# Substitutions in a minibinder against holo-[acyl-carrier-protein] synthase

The binder covers a largely hydrophobic β-sheet surface, bordered by charged residues, on bacterial holo-[acyl-carrier-protein] synthase. It is a 68-residue minibinder that meets this surface with two helices and their neighboring loops. All structures and binding effects described here are computed, and none has been measured.

Target sequence: MIIGLGIDIVEIARLRATLQRSGQRFLDYVFTPAEQSAAPESERQRYAYFAARWAAKEALSKALGCGIGAKCAFKEIEVQNNELGKPDLALSGQAAATAAELGIKRLHLSLSHERDYACAVTIAEN

Starting binder sequence: DHFYKFNKKLSRDQLRLIFKTAEQLARDNGISARELGRILKAVLGATFEALAKDPEFRAEFPDLFKDQ

In silico complex, binder last:
């Protein structure tokens, strides 16, 4: 049964501006070392890549019903690619505990970007 | 199976929630209906295309489907 649903949209230019203003500090606040290591080398593709993962983490927090905060921090959410290149979610720390408390057994993620925006949809089911 | 994106069947009410939430996000961020339609097509794929052929869903979200 689907027990949670979240969507978020991030303007890629907003991600770029935030990264230009705050640099590595912003990346370390939102993204895991593995996510940063997997980012494309092209600056244009990097901004889209990070924007989509930012949207995915926001969408996940909405699917949990709590938003980003004490019950679900950015770095407790990791967007990974499986062996087919499909993005997937891994939770750790308090975010994993929150999902377990809600009885969540599976998370589903779709993410994409189109021109100026990145979008993610997350579905939680028991 | 027409409403399945994540190897999971989504109800019409769940799809409405996604679309209504997306429209509110678009208003809050100055995203045009045309831009939102492209974004939702990209993220929902075949599910979006199936809904574009659904007369009731098109009537409920006319701005999103006017280019379809």
């Amino acid at each position: 049964m689907i027990i949670g649903l979240g969507i978020d949209i991030v303007e890629i230019a907003r991600l770029r501006a935030t990264l230009q203003r705050s640099g590595q500090r912003f990346l370390d606040y939102v993204f895991t070392p593995a996510e940063q290591s997997a980012a494309p080398e092209s600056e244009r593709q990097r901004y889209a890549y990070f924007a989509a993962r930012w949207a995915a983490k926001e969408a996940l927090s909405k699917a949990l019903g709590c938003g980003i905060g004490a019950k679900c921090a950015f770095k407790e959410i990791e967007v990974q690619n499986n062996e087919l290149g499909k993005p997937d979610l891994a939770l750790s720390g308090q975010a994993a505990a929150t999902a377990a408390e809600l009885g969540i057994k599976r998370l589903h993620l779709s993410l994409s970007h189109e021109r100026d925006y990145a979008c993610a949809v997350t579905i939680a089911e028991n | 199976d027409h409403f399945y994106k994540f190897n999971k069947k989504l109800s019409r009410d769940q799809l409405r929630l996604i679309f209504k939430t997306a429209e509110q996000l678009a208003r809050d961020n100055g995203i045009s209906a045309r831009e939102l339609g492209r974004i939702l097509k990209a993220v929902l794929g075949a599910t979006f295309e199936a809904l574009a052929k659904d007369p009731e869903f098109r009537a409920e979200f006319p701005d999103l489907f006017k280019d379809q």

Each mutant is made from the running best, initially the starting binder, and compared with it. Substitutions are always in the binder.

## 1. Leucine 25 to phenylalanine

Changing leucine 25 to phenylalanine sharply decreases predicted affinity. Leu25, in the first helix, rests against target Ile7, Asp8 and Ile9, whereas the mutant cannot be placed reliably. The ring may be too bulky to fit beside this strand.

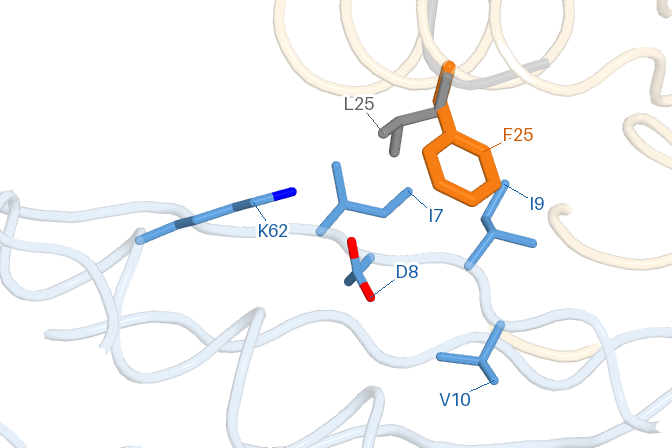
Leucine 25 (gray) to phenylalanine (orange), overlaid on the earlier pose, with target Ile7, Asp8, Ile9, Val10 and Lys62 in blue. Only one of the repeated predictions is pictured each time, with dashes for its possible hydrogen bonds; the text follows the consensus of the predictions, so the two can differ.

## 2. Leucine 10 to aspartate

The leucine 10 to aspartate mutant scores far below the running best. Loop residue Leu10 lies against target Ile123, and no dependable binding mode emerges after the substitution. Burying a carboxylate against this nonpolar side chain is probably costly.

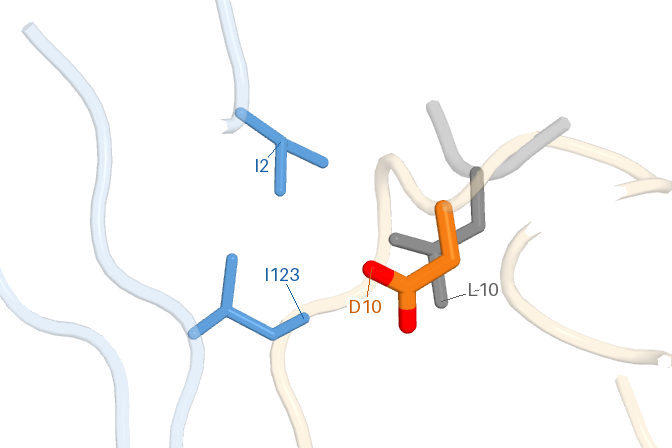
Leucine 10 to aspartate, overlaid on the earlier pose, with target Ile2 and Ile123.

## 3. Isoleucine 18 to phenylalanine

Isoleucine 18 to phenylalanine gives a large predicted loss. From the first helix, Ile18 only grazes target Leu5, Ile7 and Val121. Phe18 meets target Ile7 and Cys119, but with the binder in a different pose, suggesting that the original arrangement cannot accommodate the ring.

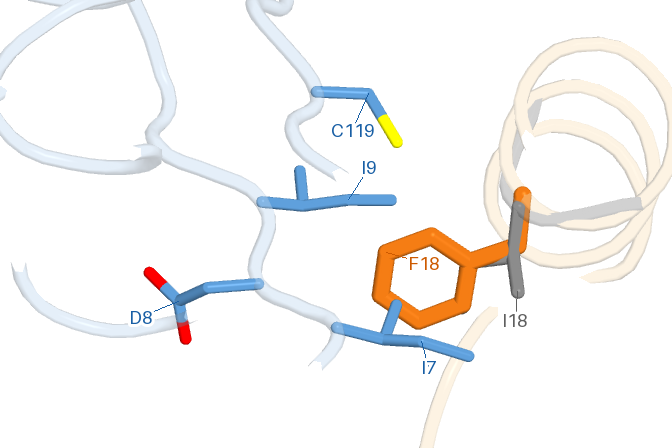
Isoleucine 18 to phenylalanine in the mutant's pose, with target Ile7, Asp8, Ile9 and Cys119.

## 4. Leucine 17 to phenylalanine

The calculation strongly disfavors leucine 17 to phenylalanine. Leu17, in the first helix, touches target Leu5, while Phe17 lies against target Ser112, His113, Glu114, Tyr117, Ala118 and Cys119. These new neighbors reflect a repositioned binder, so a well-surrounded side chain need not mean a better interface.

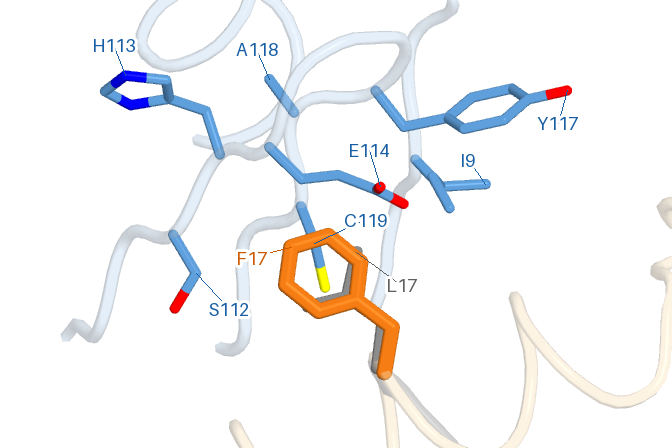
Leucine 17 to phenylalanine in the mutant's pose, with target residues including Ser112, Glu114, Tyr117 and Cys119.

## 5. Glutamine 14 to methionine

With glutamine 14 to methionine, the design is much less likely to bind, by the model. Gln14, in the first helix, contacts target Ile2 and Leu5; Met14 instead meets target Ile9 and Tyr117 in another pose. The added hydrophobicity may encourage a competing placement.

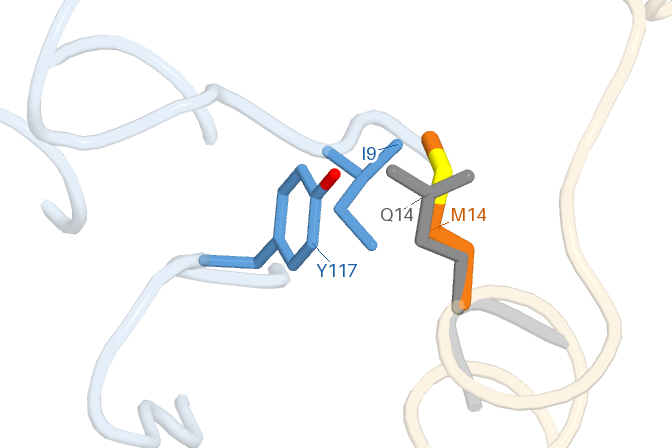
Glutamine 14 to methionine in the mutant's pose, with target Ile9 and Tyr117.

## 6. Phenylalanine 6 to leucine

Predicted affinity decreases greatly on changing phenylalanine 6 to leucine. Loop residue Phe6 spans target His108, Leu109, Ser110, Val121 and Ile123, whereas Leu6 reaches only target Ile7. The pose shifts, separating binder Lys8, Gln14 and Leu25 from target Ile2, Leu5 and Ile7, respectively. The broad ring appears to anchor the binder in a way leucine cannot.

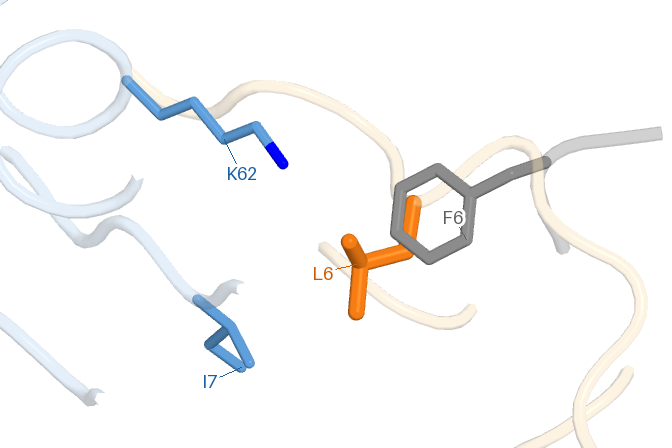
Phenylalanine 6 to leucine in the mutant's pose, with target Ile7 and Lys62.

## 7. Threonine 21 to aspartate

Threonine 21 to aspartate gives a predicted gain and is carried forward. Thr21, in the first helix, sits against target Ile7, which Asp21 only brushes. Elsewhere, binder Leu10 gains contact with target Ile2 as binder Lys8 loses it, and binder Ile39 and Val43 reach target Ile9 and Ala120, respectively. The benefit may come from this resettling, since the aspartate's own contacts do not explain it.

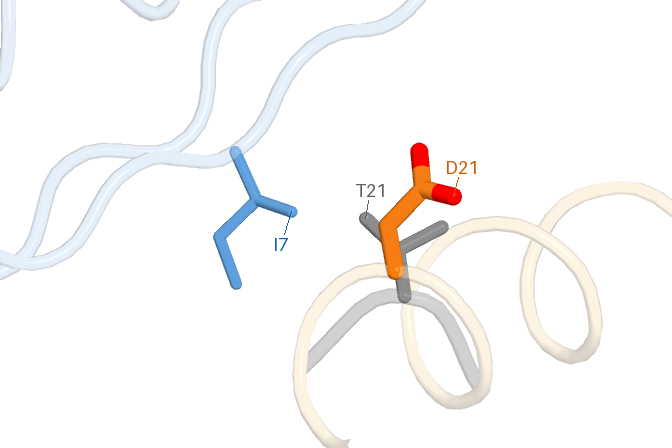
Threonine 21 to aspartate, with target Ile7.

## 8. Isoleucine 31 to tyrosine

Isoleucine 31 to tyrosine is heavily disfavored by the calculation. Ile31, in the loop between the helices, nestles against target Ile9 and Tyr117. The mutant has no reliable placement, perhaps because this site needs a compact aliphatic side chain.

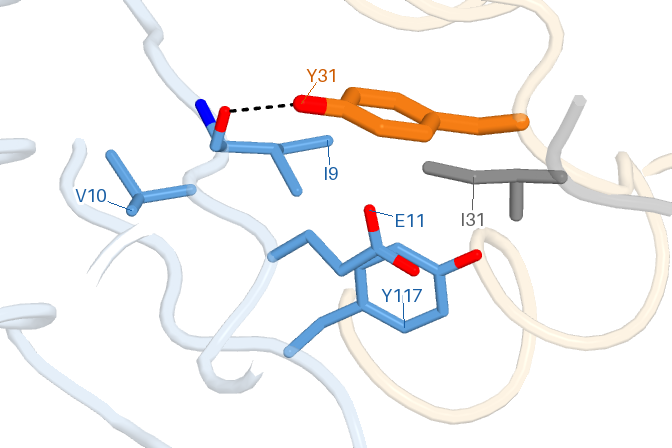
Isoleucine 31 to tyrosine, with target Ile9, Val10, Glu11 and Tyr117.

## 9. Leucine 17 to glutamate

Leucine 17 to glutamate leaves predicted affinity essentially unchanged and is not kept. In the running best, Leu17 has no persistent target contact, while Glu17 touches target Leu5. Binder His2 and Lys9 pick up target Lys86 and His108, respectively, and binder Leu10 loses target Ile2. Position 17 seems peripheral enough to tolerate a charge.

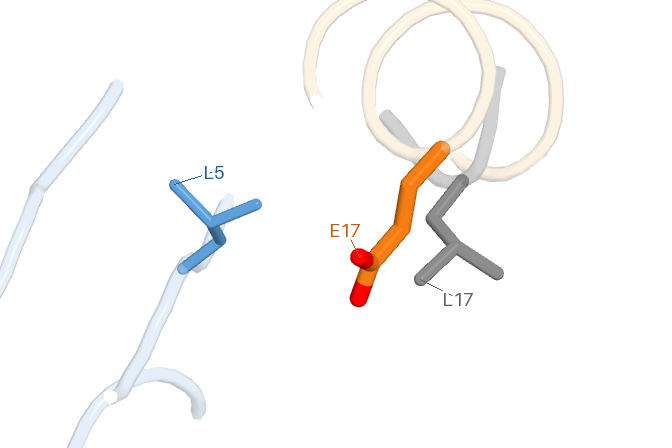
Leucine 17 to glutamate, with target Leu5.

## 10. Arginine 38 to methionine

Changing arginine 38 to methionine causes a large predicted loss. Arg38, in the second helix, lies along target Glu114 and forms a salt bridge with it; Met38 makes no lasting contact. The ion pair apparently outweighs any repulsion from nearby target Arg115.

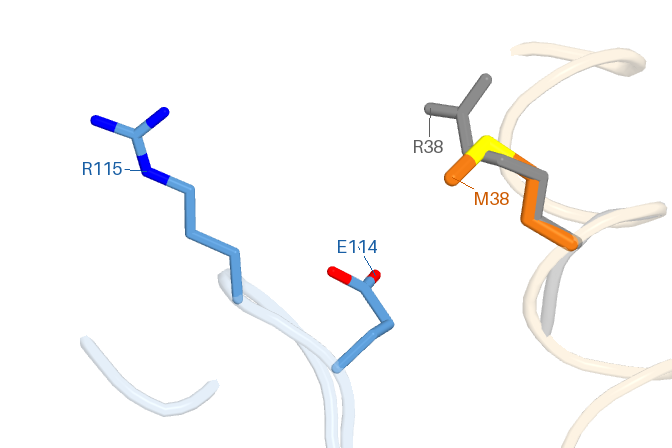
Arginine 38 to methionine, with target Glu114 and Arg115.

## 11. Leucine 25 to phenylalanine, with Asp21 present

Leucine 25 to phenylalanine, now alongside binder Asp21, scores far below the running best. Phe25 retains the contact with target Ile9 but gives up target Ile7 and Asp8. Packing also lapses between binder Leu10 and target Ile2, and between binder Arg38 and target Glu114. A poor fit of the ring would explain the result in both backgrounds.

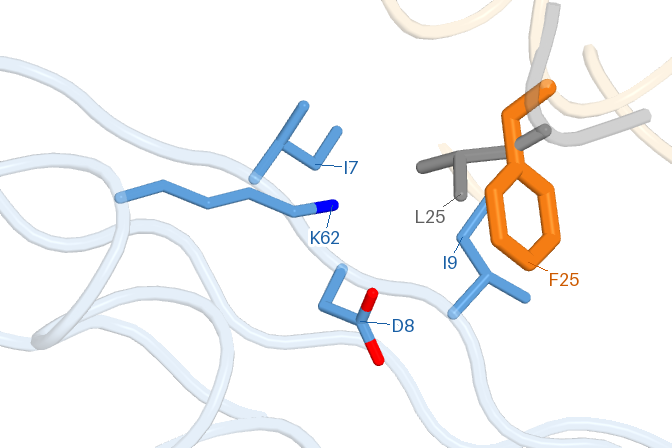
Leucine 25 to phenylalanine, with target Ile7, Asp8, Ile9 and Lys62.

## 12. Valine 43 to leucine

By the model, valine 43 to leucine makes binding much less likely. At this second-helix position, both residues form a backbone hydrogen bond to target Ser110 and contact target Ser110, Leu111, Cys119, Ala120 and Val121. Only the contact between binder Leu10 and target Ile2 disappears, as it did without penalty in mutant 9. The contacts therefore do not explain the loss, although crowding is possible.

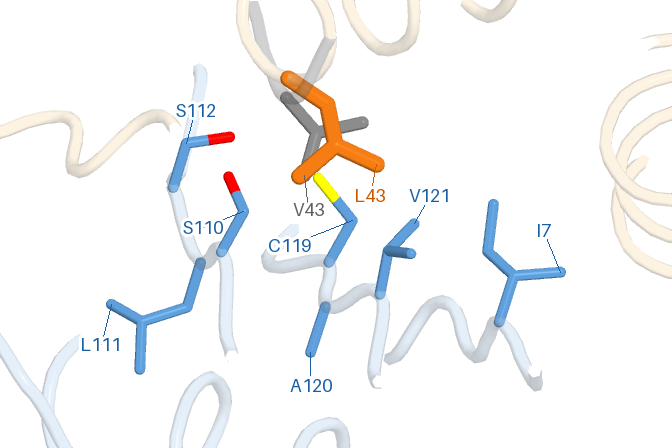
Valine 43 to leucine, with target residues including Ser110, Leu111, Cys119, Ala120 and Val121.

## 13. Leucine 25 to glutamine

Leucine 25 to glutamine increases predicted affinity, and this mutant becomes the running best. Where leucine merely rests on the strand, Gln25 hydrogen-bonds to the backbone of target Ile7 and Ile9. Binder Asp21 also settles against target Ile7 and forms a salt bridge with target Lys62. The amide probably satisfies exposed backbone groups, which neither the leucine nor the phenylalanine side chain can do.

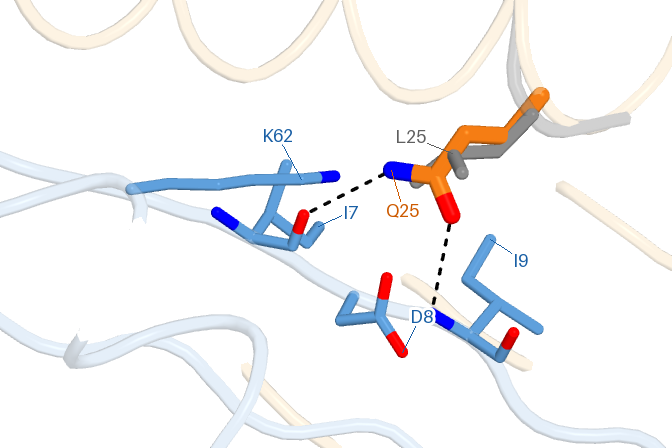
Leucine 25 to glutamine, with target Ile7, Asp8, Ile9 and Lys62.

## 14. Leucine 36 to isoleucine

Leucine 36 to isoleucine brings a steep decrease in predicted affinity. Both side chains only skim target Ile9 from the second helix. Binder Val43 gains contact with target Leu111, but binder Arg38 loses its salt bridge to target Glu114. Branching close to the backbone may disturb the helix enough to break that pair.

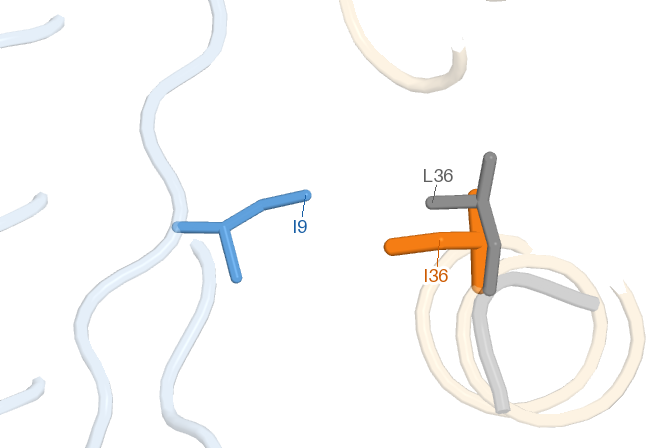
Leucine 36 to isoleucine, with target Ile9.

## 15. Lysine 5 to histidine

The lysine 5 to histidine mutant scores about level with the running best and is set aside. Either residue at this loop position makes only glancing contact with target Ser110, which may explain the indifference. Binder Val43 gains target Leu111, while binder Lys8 approaches the similarly charged target Arg106.

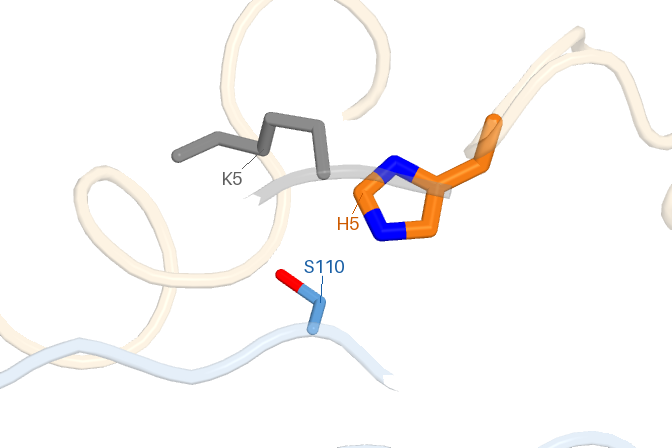
Lysine 5 to histidine in the mutant's pose, with target Ser110.

## 16. Tyrosine 4 to methionine

Tyrosine 4 to methionine is neutral in the calculation and is not retained. Neither residue engages the target steadily from this loop. Binder Lys9 touches target His108 and takes over the salt bridge to target Glu125 from binder Lys8. Binder Val43 gains target Leu111 and binder Phe6 loses target Leu109, so the changes may simply cancel.

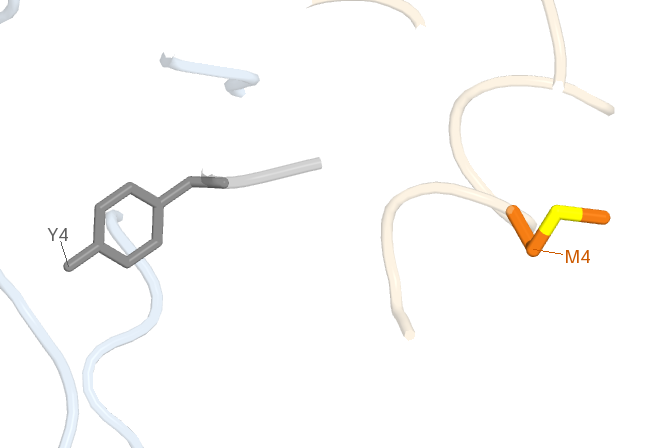
Tyrosine 4 to methionine in the mutant's pose, with no target residue near enough to draw.

## 17. Phenylalanine 3 to tyrosine, lysine 9 to isoleucine and asparagine 29 to lysine

Together, phenylalanine 3 to tyrosine, lysine 9 to isoleucine and asparagine 29 to lysine are favored by the calculation, and all are carried forward. Loop position 3 lacks a stable target contact before and after. At loop position 9, lysine scarcely reaches target Ile2, whereas isoleucine lies against target His108. In the first helix, Lys29 brushes target Ile9, where Asn29 had no regular partner.

Binder Gln25 and Val43 also gain packing against target Ile9 and Leu111, respectively. The added nonpolar contact may help, but no single substitution can be credited.

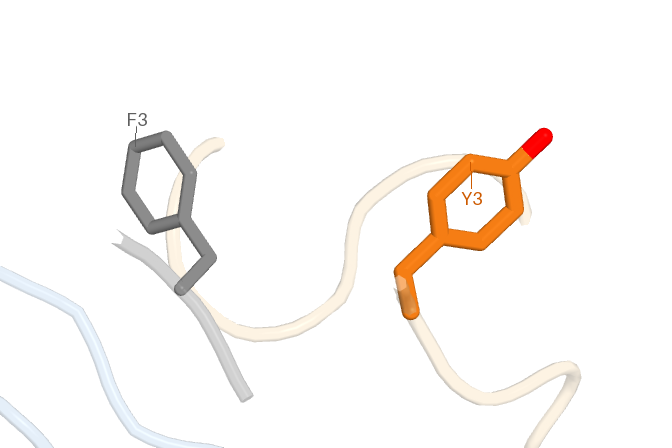
Phenylalanine 3 to tyrosine in the mutant's pose, with no target residue near enough to draw.

## 18. Leucine 17 to glycine, aspartate 21 to phenylalanine and isoleucine 39 to phenylalanine

Combining leucine 17 to glycine, aspartate 21 to phenylalanine and isoleucine 39 to phenylalanine gives a large predicted loss. In the first helix of the running best, Leu17 grazes target Leu5 and Asp21 contacts target Ile7; in the second, Ile39 covers target Ile9, Tyr117 and Cys119. The mutant cannot be positioned with confidence. Glycine may destabilize its helix and the rings may crowd the sheet, but these effects cannot be separated.

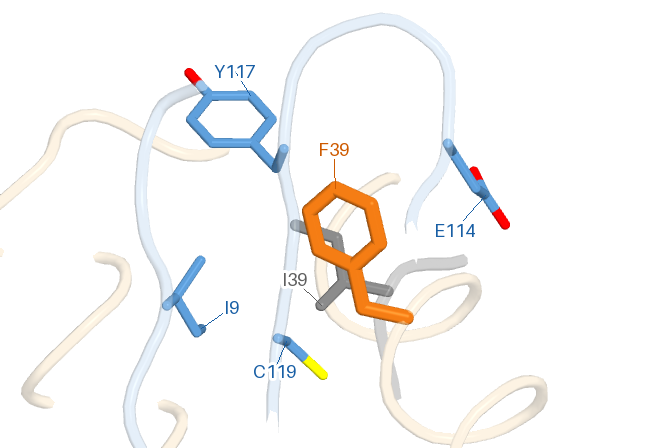
Isoleucine 39 to phenylalanine, with target Ile9, Glu114, Tyr117 and Cys119.

## The best design

Mutant 17 is the best overall, with predicted affinity far above that of the starting binder. It carries phenylalanine 3 to tyrosine, lysine 9 to isoleucine, threonine 21 to aspartate, leucine 25 to glutamine and asparagine 29 to lysine, and its interface is predicted with confidence.

Final binder sequence: DHYYKFNKILSRDQLRLIFKDAEQQARDKGISARELGRILKAVLGATFEALAKDPEFRAEFPDLFKDQ

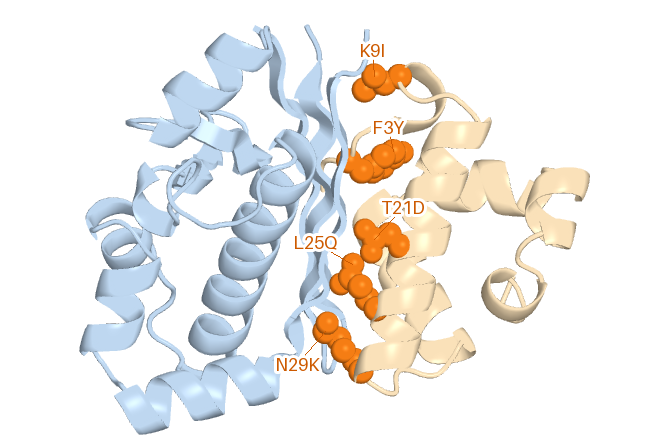
The final complex, with the target in pale blue, the binder in pale orange and side chains that differ from the start as orange spheres.

## What this target wants from a binder

The predictions favor closely fitted nonpolar side chains over the sheet. Binder position 6 calls for an aromatic ring over target Val121 and Ile123, position 10 for leucine beside target Ile2 and Ile123, position 31 for isoleucine at target Tyr117, and position 43 for valine, whose backbone bonds to target Ser110 and Ser112. Binder Gln14 and Ile39 extend this packing, although the latter is never varied alone.

The favored polar residues are glutamine at binder position 25, bonding to the backbone of target Ile7 and Ile9, and arginine at 38, paired with target Glu114. Aspartate is preferred to threonine at binder position 21, though its salt bridge to target Lys62 does not persist in the final model.

The calculations argue against phenylalanine at binder positions 17, 18 and 25, tyrosine at 31, aspartate at 10, and methionine at 14 or 38. Even conservative changes, to leucine at 6 or 43 or to isoleucine at 36, bring large predicted losses.